A binder at this site must cover aromatic and aliphatic side chains while finding hydrogen-bond partners for the polar loops between them. The target is an Activator of Hsp90 ATPase homologue 1/2-like C-terminal domain-containing protein from Flavobacteriales, and the binder is a nanobody. Every structure and outcome here comes from prediction, and none has been measured.

Target sequence: MVRIIFFALLLIGCGTTETEYSVQSEASDNKLETAVRENDDRFVNESQSIAASPIEVWEVVTSAAHAKELGAEFDKGSFIESDWKLGSPVHFKYEPNKTVSTGTITQLRESEFIQVDYDFQGVAYTEQWSIQPSETGSRIAIYAGPYTAQLEAQKVVWNNYLLKVKEIAER

Starting nanobody: QVQLQESGGGLVQAGGSLRLSCAASGNIYIIPFMGWYRQAPGKEREFVAAIGFSGNTYYADSVKGRFTISRDNAKNTVYLQMNSLKPEDTAVYYCASFIGHYWGQGTQVTVSS

The two are predicted to dock like this:
């Protein structure tokens, strides 16, 4: 049996409970995606089941038509603006048109995965959307961080966002 | 470079009130979320409250209804009004930016019975 063994230096995930990402026991089944996600309790790791297809969920999270409704779950008047192409900027803004921060889309797989990377004055921060098909529609997950402060507040915010995605996608 | 400075801590009797301030200075841009943490001796640092730029607020269950977070964006200052204080609120209180890159040095709050 050939195993691809890599140091578990990649800390992705949160906590040690069954409901959080954890160090997987082995990386033996991840031939093309070689990173083993580790527990990192500084990251939001939340998910939501949605009774809509991955394509429908993707449209909700990447549509300008929904951006302000989704952004309101973070803060009143906030929204994300992007053309959602690999390498393109993602602007976090407040109405009417004030850009607060800008990230870059560093991974994009349509209807499956988005990664946006930010650099806040030398501090790296990442947001990931994962969308997987399920028997009842889709499961969307957010992995965002690291947060060395505000983690509990950010968990609440991201769960409200995910519930809003569900609401819009199921209309 | 952003600097955060807490003030307003002190000694207070149980049932009393204090108001903490966190002033942000230096190369300040809009800071979307700021908040408060606290750490009692021998315990891990715990979340207290956070506030978004436009005023959305979040609280730990242990302080809901007793503590109120607010901000004055013109002064780049966040406040924590602490009412009905209990001895278990005794801690060093820290303010921090949303991802935790900037932390204040802390202000001591001591609640006596």
């Amino acid at each position: 049996m050939v195993r691809i063994i890599f140091f578990a230096l990649l800390l992705i995930g949160c906590g040690t409970t069954e409901t959080e990402y954890s160090v997987q026991s082995e990386a033996s089944d991840n031939k093309l995606e070689t990173a083993v996600r580790e527990n990192d309790d500084r990251f939001v790791n939340e998910s939501q089941s949605i009774a809509a297809s991955p394509i429908e969920v993707w449209e909700v999270v990447t549509s300008a038509a929904h951006a302000k409704e989704l952004g309101a779950e973070f803060d009143k008047g906030s929204f994300i603006e992007s053309d959602w192409k690999l390498g393109s900027p993602v602007h976090f803004k407040y109405e009417p048109n004030k850009t607060v921060s800008t990230g870059t889309i560093t991974q994009l797989r349509e209807s499956e995965f988005i990664q946006v990377d930010y650099d806040f004055q030398g501090v790296a921060y990442t947001e990931q959307w994962s969308i997987q098909p399920s028997e009842t529609g889709s499961r969307i997950a957010i992995y965002a961080g690291p947060y060395t402060a505000q983690l509990e507040a950010q968990k609440v915010v991201w769960n409200n966002y995910l519930l809003k995605v569900k609401e819009i996608a199921e209309r | 470079q952003v600097q955060l400075q807490e003030s307003g801590g002190g000694l207070v009797q149980a049932g009393g009130s204090l108001r903490l301030s966190c002033a942000a200075s230096g190369n300040i841009y809009i800071i979307p979320f700021m908040g408060w943490y606290r750490q009692a001796p021998g315990k891990e640092r715990e979340f207290v409250a956070a506030i978004g730029f436009s005023g959305n607020t979040y609280y730990a269950d242990s302080v809901k209804g007793r503590f109120t977070i607010s901000r004055d964006n013109a002064k780049n200052t966040v406040y924590l009004q602490m009412n009905s204080l209990k001895p278990e609120d005794t801690a060093v209180y820290y303010c921090a930016s949303f991802i935790g890159h900037y932390w204040g040095q802390g202000t001591q709050v001591t609640v006596s019975s």

Numbering runs sequentially along each chain, not by an antibody scheme. At the start, the nanobody's CDR1 loop meets a target strand, CDR2 reaches the target's Asp75 loop, and CDR3 lies against the target's Phe120, Tyr125 and Tyr147. Each mutant is made from the best design so far, called the parent sequence, and every substitution is in the nanobody.

## Mutant 1: I99L

Ile99 in CDR3 rests against the target's Phe120, Val123, Tyr125 and Tyr147, and its backbone hydrogen-bonds to target Thr148. What happens when leucine moves the side chain's branch outward?

Result: The prediction is about level, so the parent sequence stays. In a shifted pose, leucine keeps the target's Tyr147 and Thr148 but leaves the others. The retained backbone bonds may explain the tolerance.

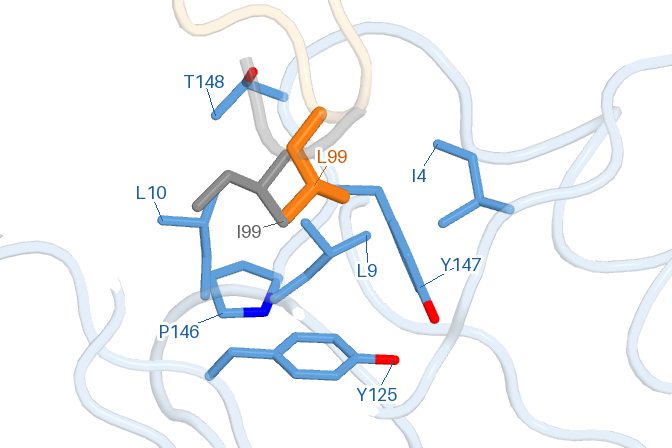
I99L near target Tyr125, Tyr147 and Thr148, with the old side chain gray, the new one orange and target residues blue. Dashes in these pictures mark polar contacts in a single prediction; only those that persist from model to model count as bonds in the text.

## Mutant 2: H101Q

His101 in CDR3 leans on target Val123. How does a flexible amide compare with its ring?

Result: Glutamine comes out ahead in the prediction, and this mutant becomes the parent sequence. It keeps the same contact, while binder Tyr29 gains target Gln121 and binder Tyr37 loses some contacts. The cause of the gain is unclear.

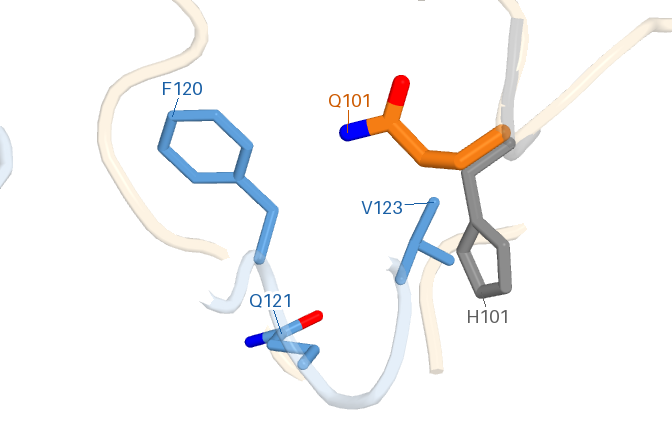
H101Q beside target Phe120, Gln121 and Val123.

## Mutant 3: F33W

Phe33 in CDR1 only grazes the target's Phe74, Gln154 and Val157. What does a larger ring do?

Result: The prediction hardly moves, and the substitution is dropped. Tryptophan merely brushes target Phe74, so its extra surface seems to go unused.

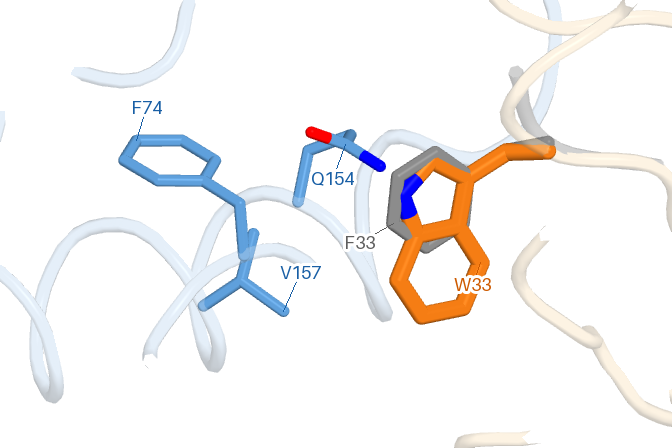
F33W near target Phe74, Gln154 and Val157.

## Mutant 4: G35Y

Gly35, at the end of CDR1, makes faint contact with target Gln150. How does tyrosine fare in its place?

Result: It comes out far behind in the prediction, with no reliable placement on the target. The ring probably needs room that this position lacks.

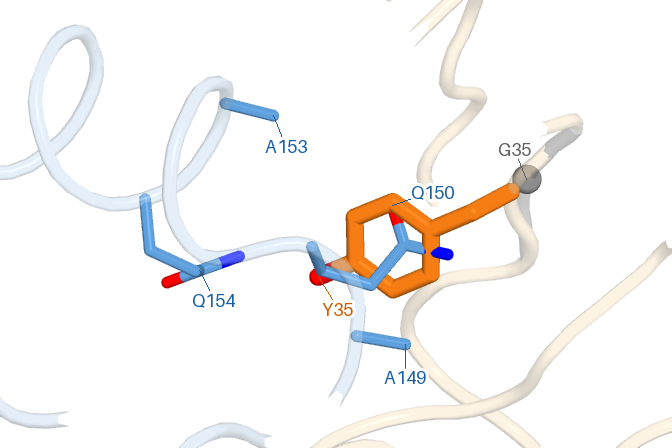
G35Y laid onto the parent's pose, near target Ala149, Gln150, Ala153 and Gln154.

## Mutant 5: I30P/F33V/G55Q

Ile30 in CDR1 lies on the target's Lys98 and Val100. Phe33 skims the target's Phe74, Gln154 and Val157, and Gly55 in CDR2 skims target Asp75. What follows from changing all three?

Result: The mutant falls far behind, and the prediction finds no convincing complex. Proline could distort CDR1, but no substitution can be singled out.

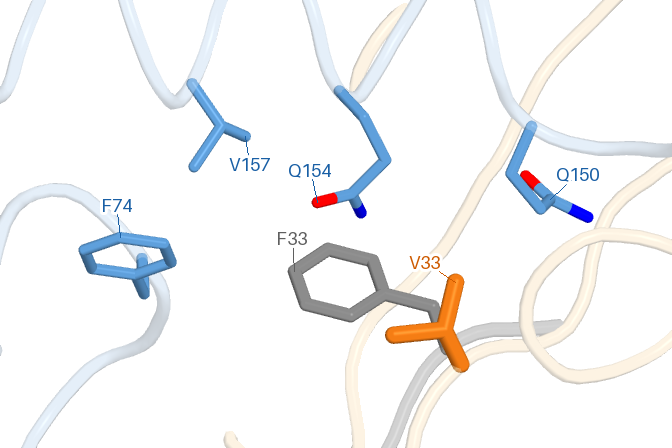
F33V laid onto the parent's pose, near target Phe74, Gln150, Gln154 and Val157.

## Mutant 6: I99W

In this parent sequence, Ile99 nestles among the target's Val123, Tyr125 and Tyr147, with backbone bonds to target Thr148 and Ala149. How does tryptophan suit this pocket?

Result: The prediction puts it far behind, without a dependable pose. Since leucine is tolerated, the rigid indole is probably too bulky.

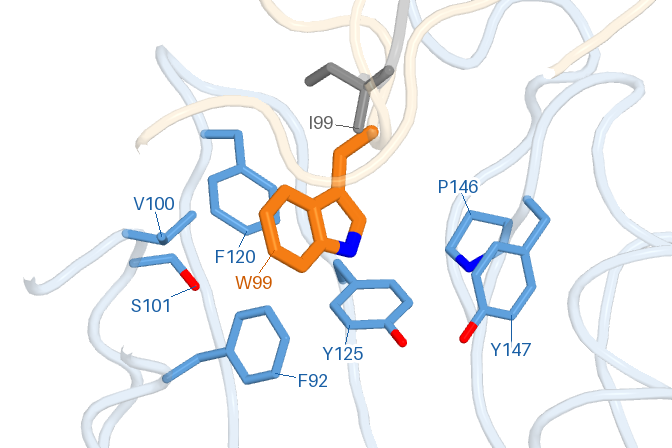
I99W with target Phe92, Phe120, Tyr125 and Tyr147.

## Mutant 7: P32M

Pro32 in CDR1 sits against the target's Phe92 and Val100. What changes with a flexible methionine?

Result: The two come out about even in the prediction, and proline stays. Methionine keeps both partners, suggesting that either nonpolar shape serves, although binder Tyr29 and Ile30 lose contacts.

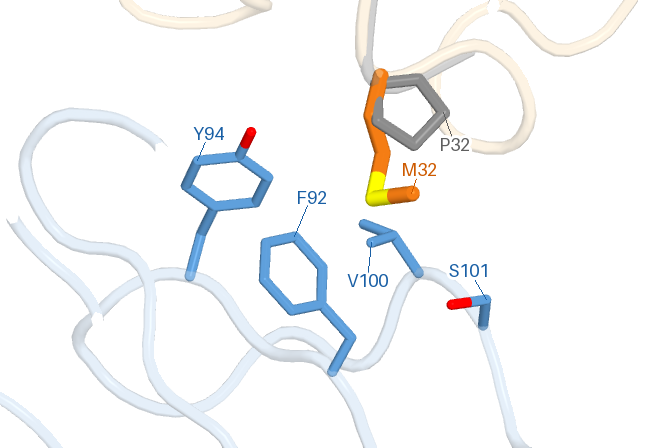
P32M near target Phe92, Tyr94 and Val100.

## Mutant 8: N56S/I99M/Q101F

Asn56 in CDR2 hydrogen-bonds to the target's Asp75 and Lys76. Ile99 occupies the pocket by target Tyr125 and Tyr147, and Gln101 touches target Val123. How does this combination fare?

Result: It comes out far behind in the prediction, with no trustworthy pose. Serine may be too short, or CDR3 crowded, but the effects cannot be separated.

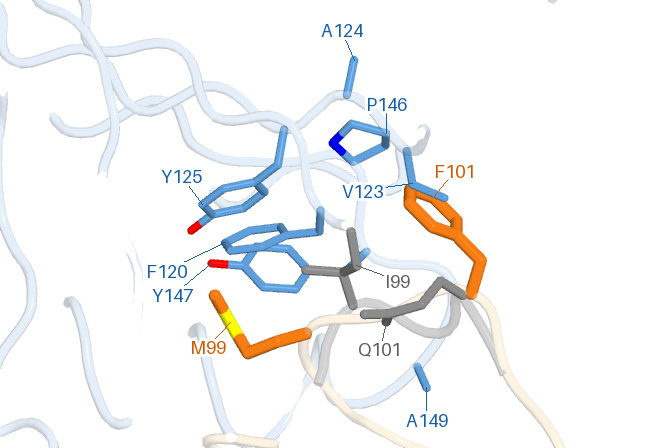
I99M and Q101F laid onto the parent's pose, near target Phe120, Val123, Tyr125 and Tyr147.

## Mutant 9: F33M/G52N/F53W

Phe33 lies loosely by target Phe74. In CDR2, Gly52 brushes target Asp75, while Phe53 bonds to that aspartate through its backbone and rests on target Tyr94. What do methionine, asparagine and tryptophan make of these positions?

Result: Together they come out ahead in the prediction and are carried forward. Met33 settles against the target's Gln150 and Ala153, Asn52 hydrogen-bonds to target Asp75 and the Phe74 backbone, and Trp53 keeps the old contacts. Closer packing and added bonds may both contribute.

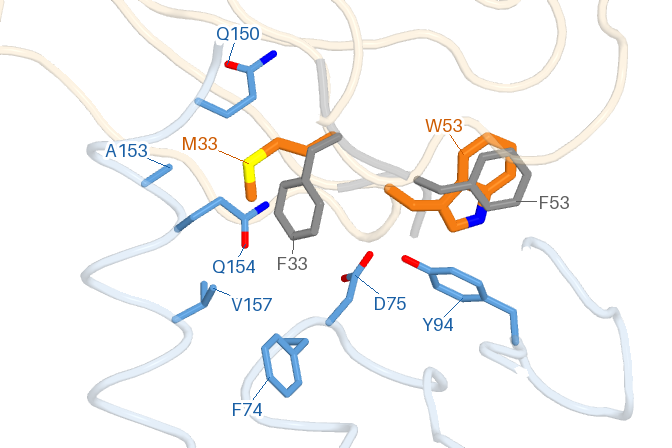
F33M and F53W with target Phe74, Asp75, Tyr94, Gln150 and Ala153.

## Mutant 10: N52A/S54G/I99L

Asn52 and Ser54 in CDR2 both hydrogen-bond to target Asp75, and Ser54 also touches target Lys76. Ile99 fills its usual pocket. What happens when CDR2 is trimmed and leucine returns?

Result: This mutant moves ahead in the prediction and becomes the parent sequence. The trimmed side chains give up their hydrogen bonds, but binder Gly54 keeps a backbone bond to target Asp75 and binder Gly55 adds one. Leu99 contacts the target's Phe120, Tyr125 and Tyr147. Smaller residues may let CDR2 wrap the aspartate better, though the credit belongs to the set.

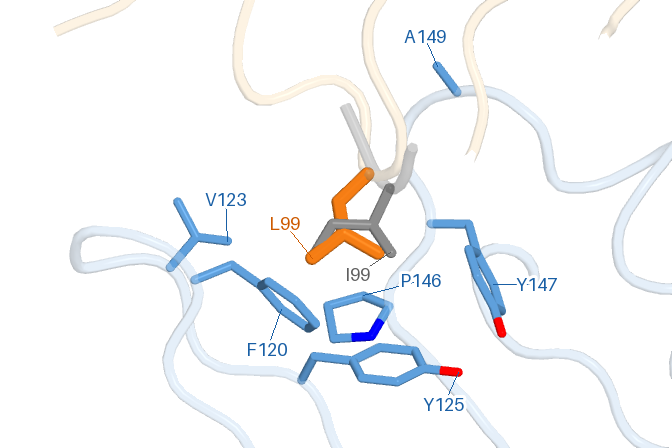
I99L among target Phe120, Val123, Tyr125 and Tyr147.

## Mutant 11: I30S/A50I/G100Y

Ile30 covers the target's Lys98 and Val100, Ala50 in CDR2 lightly meets target Gln150 and Ala153, and the backbone of Gly100 in CDR3 bonds to target Thr148. What comes of shrinking the first and enlarging the others?

Result: The prediction places the mutant far behind. The pose shifts, and Ser30 and Ile50 make only glancing contact, although Tyr100 hydrogen-bonds to the target's Thr148 and Ala149. Lost nonpolar contact or added bulk could be responsible.

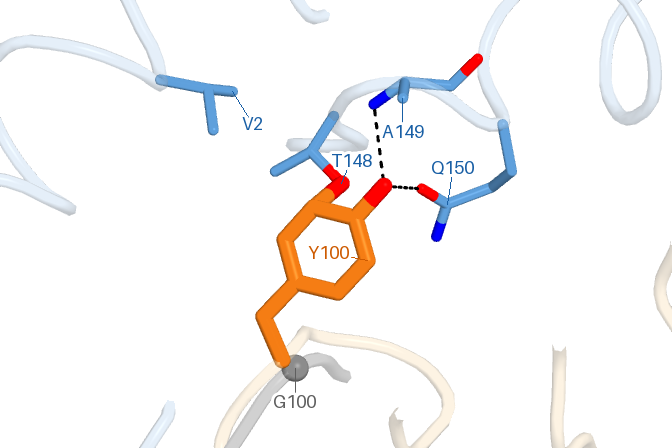
G100Y near target Thr148, Ala149 and Gln150, with the old binder laid onto the new pose.

## Mutant 12: A52P

Ala52 sits against target Asp75. What does proline do at this point in CDR2?

Result: It comes out far behind in the prediction. The Asp75 contact survives, while binder Asn27 and Tyr29 lose target Gln121. Glycine, asparagine and alanine all appear here in parent sequences, so proline's backbone constraint is a plausible cause.

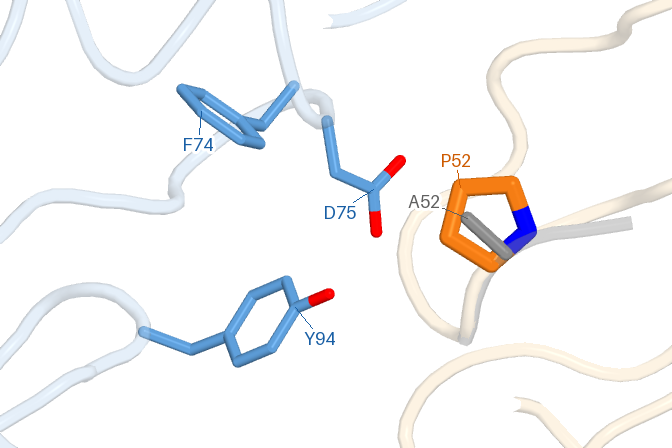
A52P near target Phe74, Asp75 and Tyr94.

## Mutant 13: Y58I

Tyr58 in CDR2 spans Ala153, Val156 and Val157 on a target helix. How does isoleucine compare on this nonpolar surface?

Result: Isoleucine lands far behind in the prediction. It reaches only target Ala153, suggesting that covering the valines takes the ring's length and breadth.

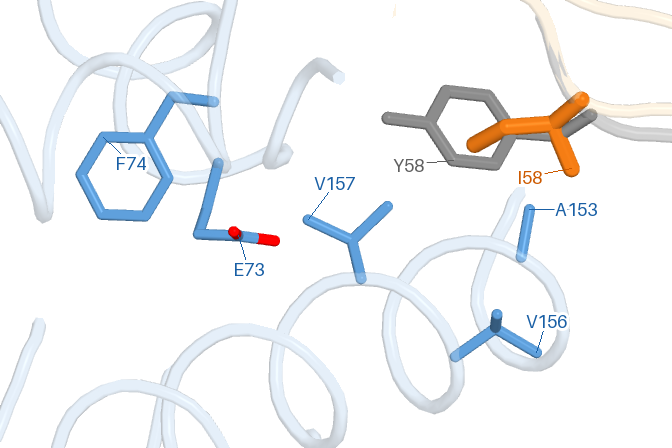
Y58I beside target Ala153, Val156 and Val157.

## Mutant 14: I28T

Ile28 in CDR1 has no lasting contact with the target. Does a polar threonine make any difference?

Result: The mutant comes out ahead in the prediction and takes over as the parent sequence. Thr28 also stays clear, but binder Ile30 gains target Tyr94 and binder Pro32 gains target Phe92 and Phe120, while some hydrogen bonds elsewhere disappear. The benefit may be indirect, through the shape of CDR1.

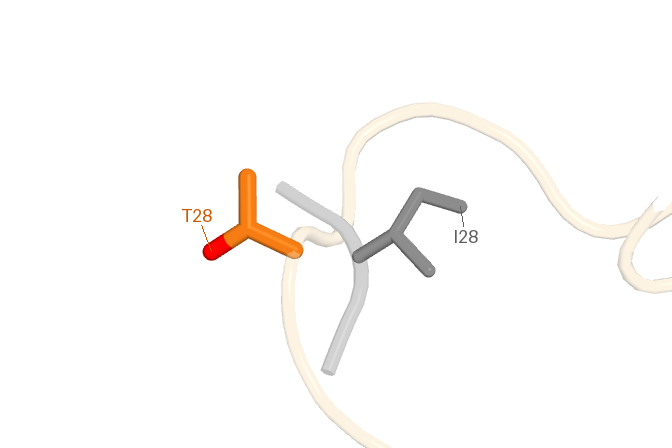
I28T, with the old binder laid onto the new pose and no target residue close enough to draw.

## Mutant 15: Y29A/G54R/F98V

Tyr29 touches target Gln121, Gly54 bonds to target Asp75, and Phe98 in CDR3 lies against the target's Phe120 and Tyr147. What follows from removing both rings and adding arginine?

Result: The mutant comes out behind in the prediction. Arg54 adds contacts with the target's Lys76, Tyr94 and Glu95, but Ala29 loses its partner and Val98 trades target Phe120 for Gln150 and Gln154. CDR3 also loses backbone bonds to target Thr148 and Gln150. These losses may outweigh the gains.

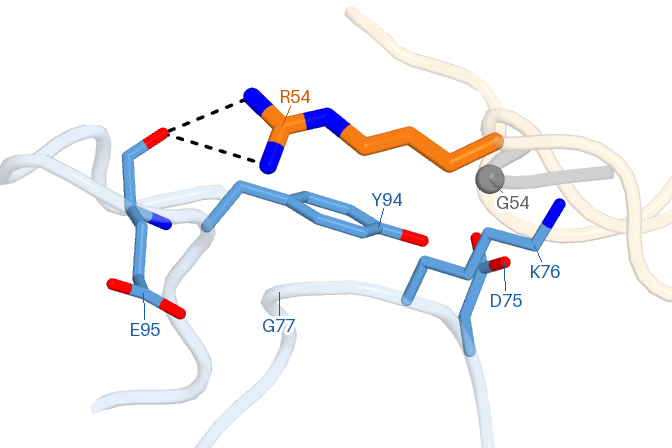
G54R near target Asp75, Lys76, Tyr94 and Glu95.

## Mutant 16: G35Y

Gly35 still just brushes target Gln150. How does tyrosine fare now that both CDR1 and CDR2 have changed?

Result: Again it is far behind in the prediction. The ring contacts target Gln150, but the pose shifts and binder Ile30 and Pro32 lose their aromatic partners. Crowding would explain both tyrosine results.

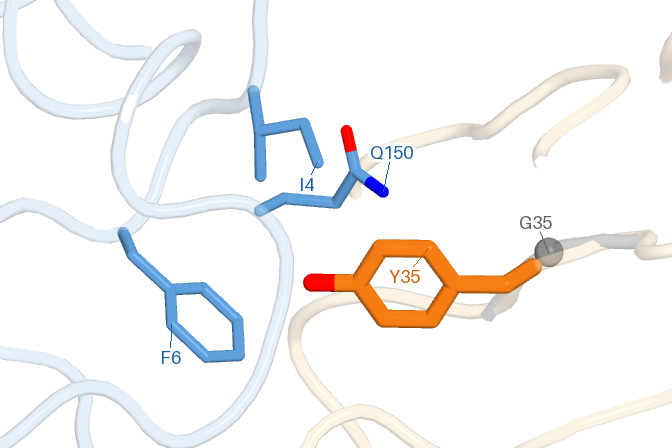
G35Y near target Ile4, Phe6 and Gln150, with the old binder laid onto the new pose.

## Mutant 17: T57H/Y59R/S97Q

Thr57 and Tyr59 in CDR2 make no consistent target contact, and Ser97 in CDR3 bonds through its backbone to target Gln150. What do histidine, arginine and glutamine bring?

Result: The prediction leaves this mutant far behind. His57 and Arg59 find no partner, and Gln97 loses the backbone bond. That loss may matter, but the CDR2 substitutions could also act indirectly.

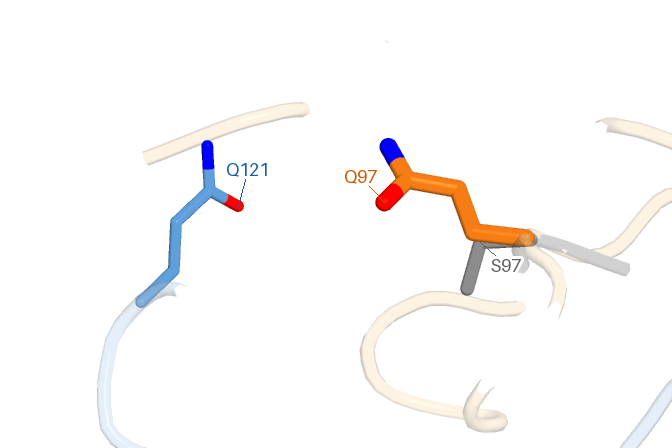
S97Q near target Gln121.

## Mutant 18: Y58R/S97G/L99N

Tyr58 covers the target's Val156 and Val157, Ser97 bonds to target Gln150, and Leu99 fills the aromatic pocket. What happens with arginine, glycine and asparagine instead?

Result: The mutant comes out far behind in the prediction, in a different pose. Arg58 hydrogen-bonds to target Gln150 but leaves the valines, Gly97 loses contact, and Asn99 leaves the pocket. Polar groups probably suit these nonpolar patches poorly, though no single substitution is isolated.

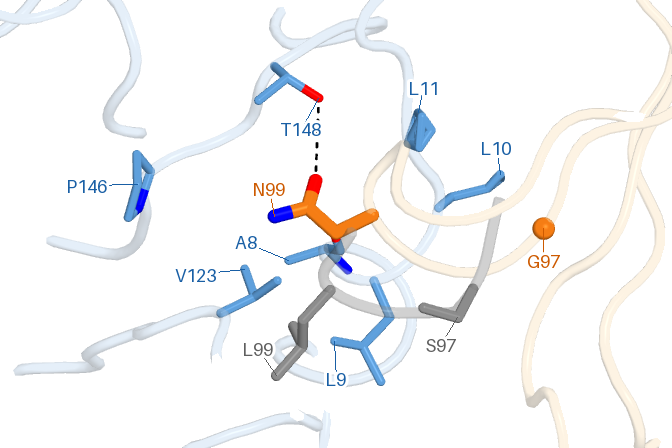
L99N and S97G with target Leu9, Val123, Pro146 and Thr148.

## What the predictions favor

The best design overall is mutant 14, which carries I28T/F33M/G52A/F53W/S54G/I99L/H101Q. It comes out far ahead of the starting nanobody in the prediction, with a confidently modelled interface.

Final nanobody: QVQLQESGGGLVQAGGSLRLSCAASGNTYIIPMMGWYRQAPGKEREFVAAIAWGGNTYYADSVKGRFTISRDNAKNTVYLQMNSLKPEDTAVYYCASFLGQYWGQGTQVTVSS

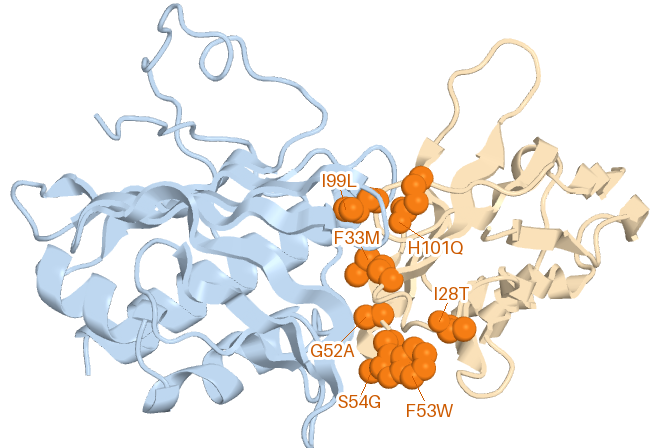
The final complex, with the target pale blue, the binder pale orange and side chains that differ from the start shown as orange spheres.

The predictions favor a CDR3 whose backbone hydrogen-bonds to the target's Thr148 and Gln150. Binder position 99 suits leucine or isoleucine, which fit among the target's Phe120, Tyr125 and Tyr147, with Phe98 alongside. Glutamine is preferred to histidine at binder position 101.

In CDR2, the favored arrangement has small Ala52 and Gly54 near target Asp75, with backbone groups supplying hydrogen bonds. Aromatic rings serve at binder position 53, on target Tyr94, and position 58, across the target's helical valines. CDR1 offers nonpolar Ile30 and Pro32 to the target's strand residues and Met33 to its helix, with threonine preferred at position 28, off the interface. Framework Tyr37, Phe47 and Trp103 cover the target's Ala149 and Glu152. Support for the choices at 33, 52, 53 and 54 comes mostly from combined substitutions.

The clearest things to avoid in the binder, according to the predictions, are a large ring at 35, proline at 52, replacing the ring at 58 with a shorter side chain, and tryptophan at 99.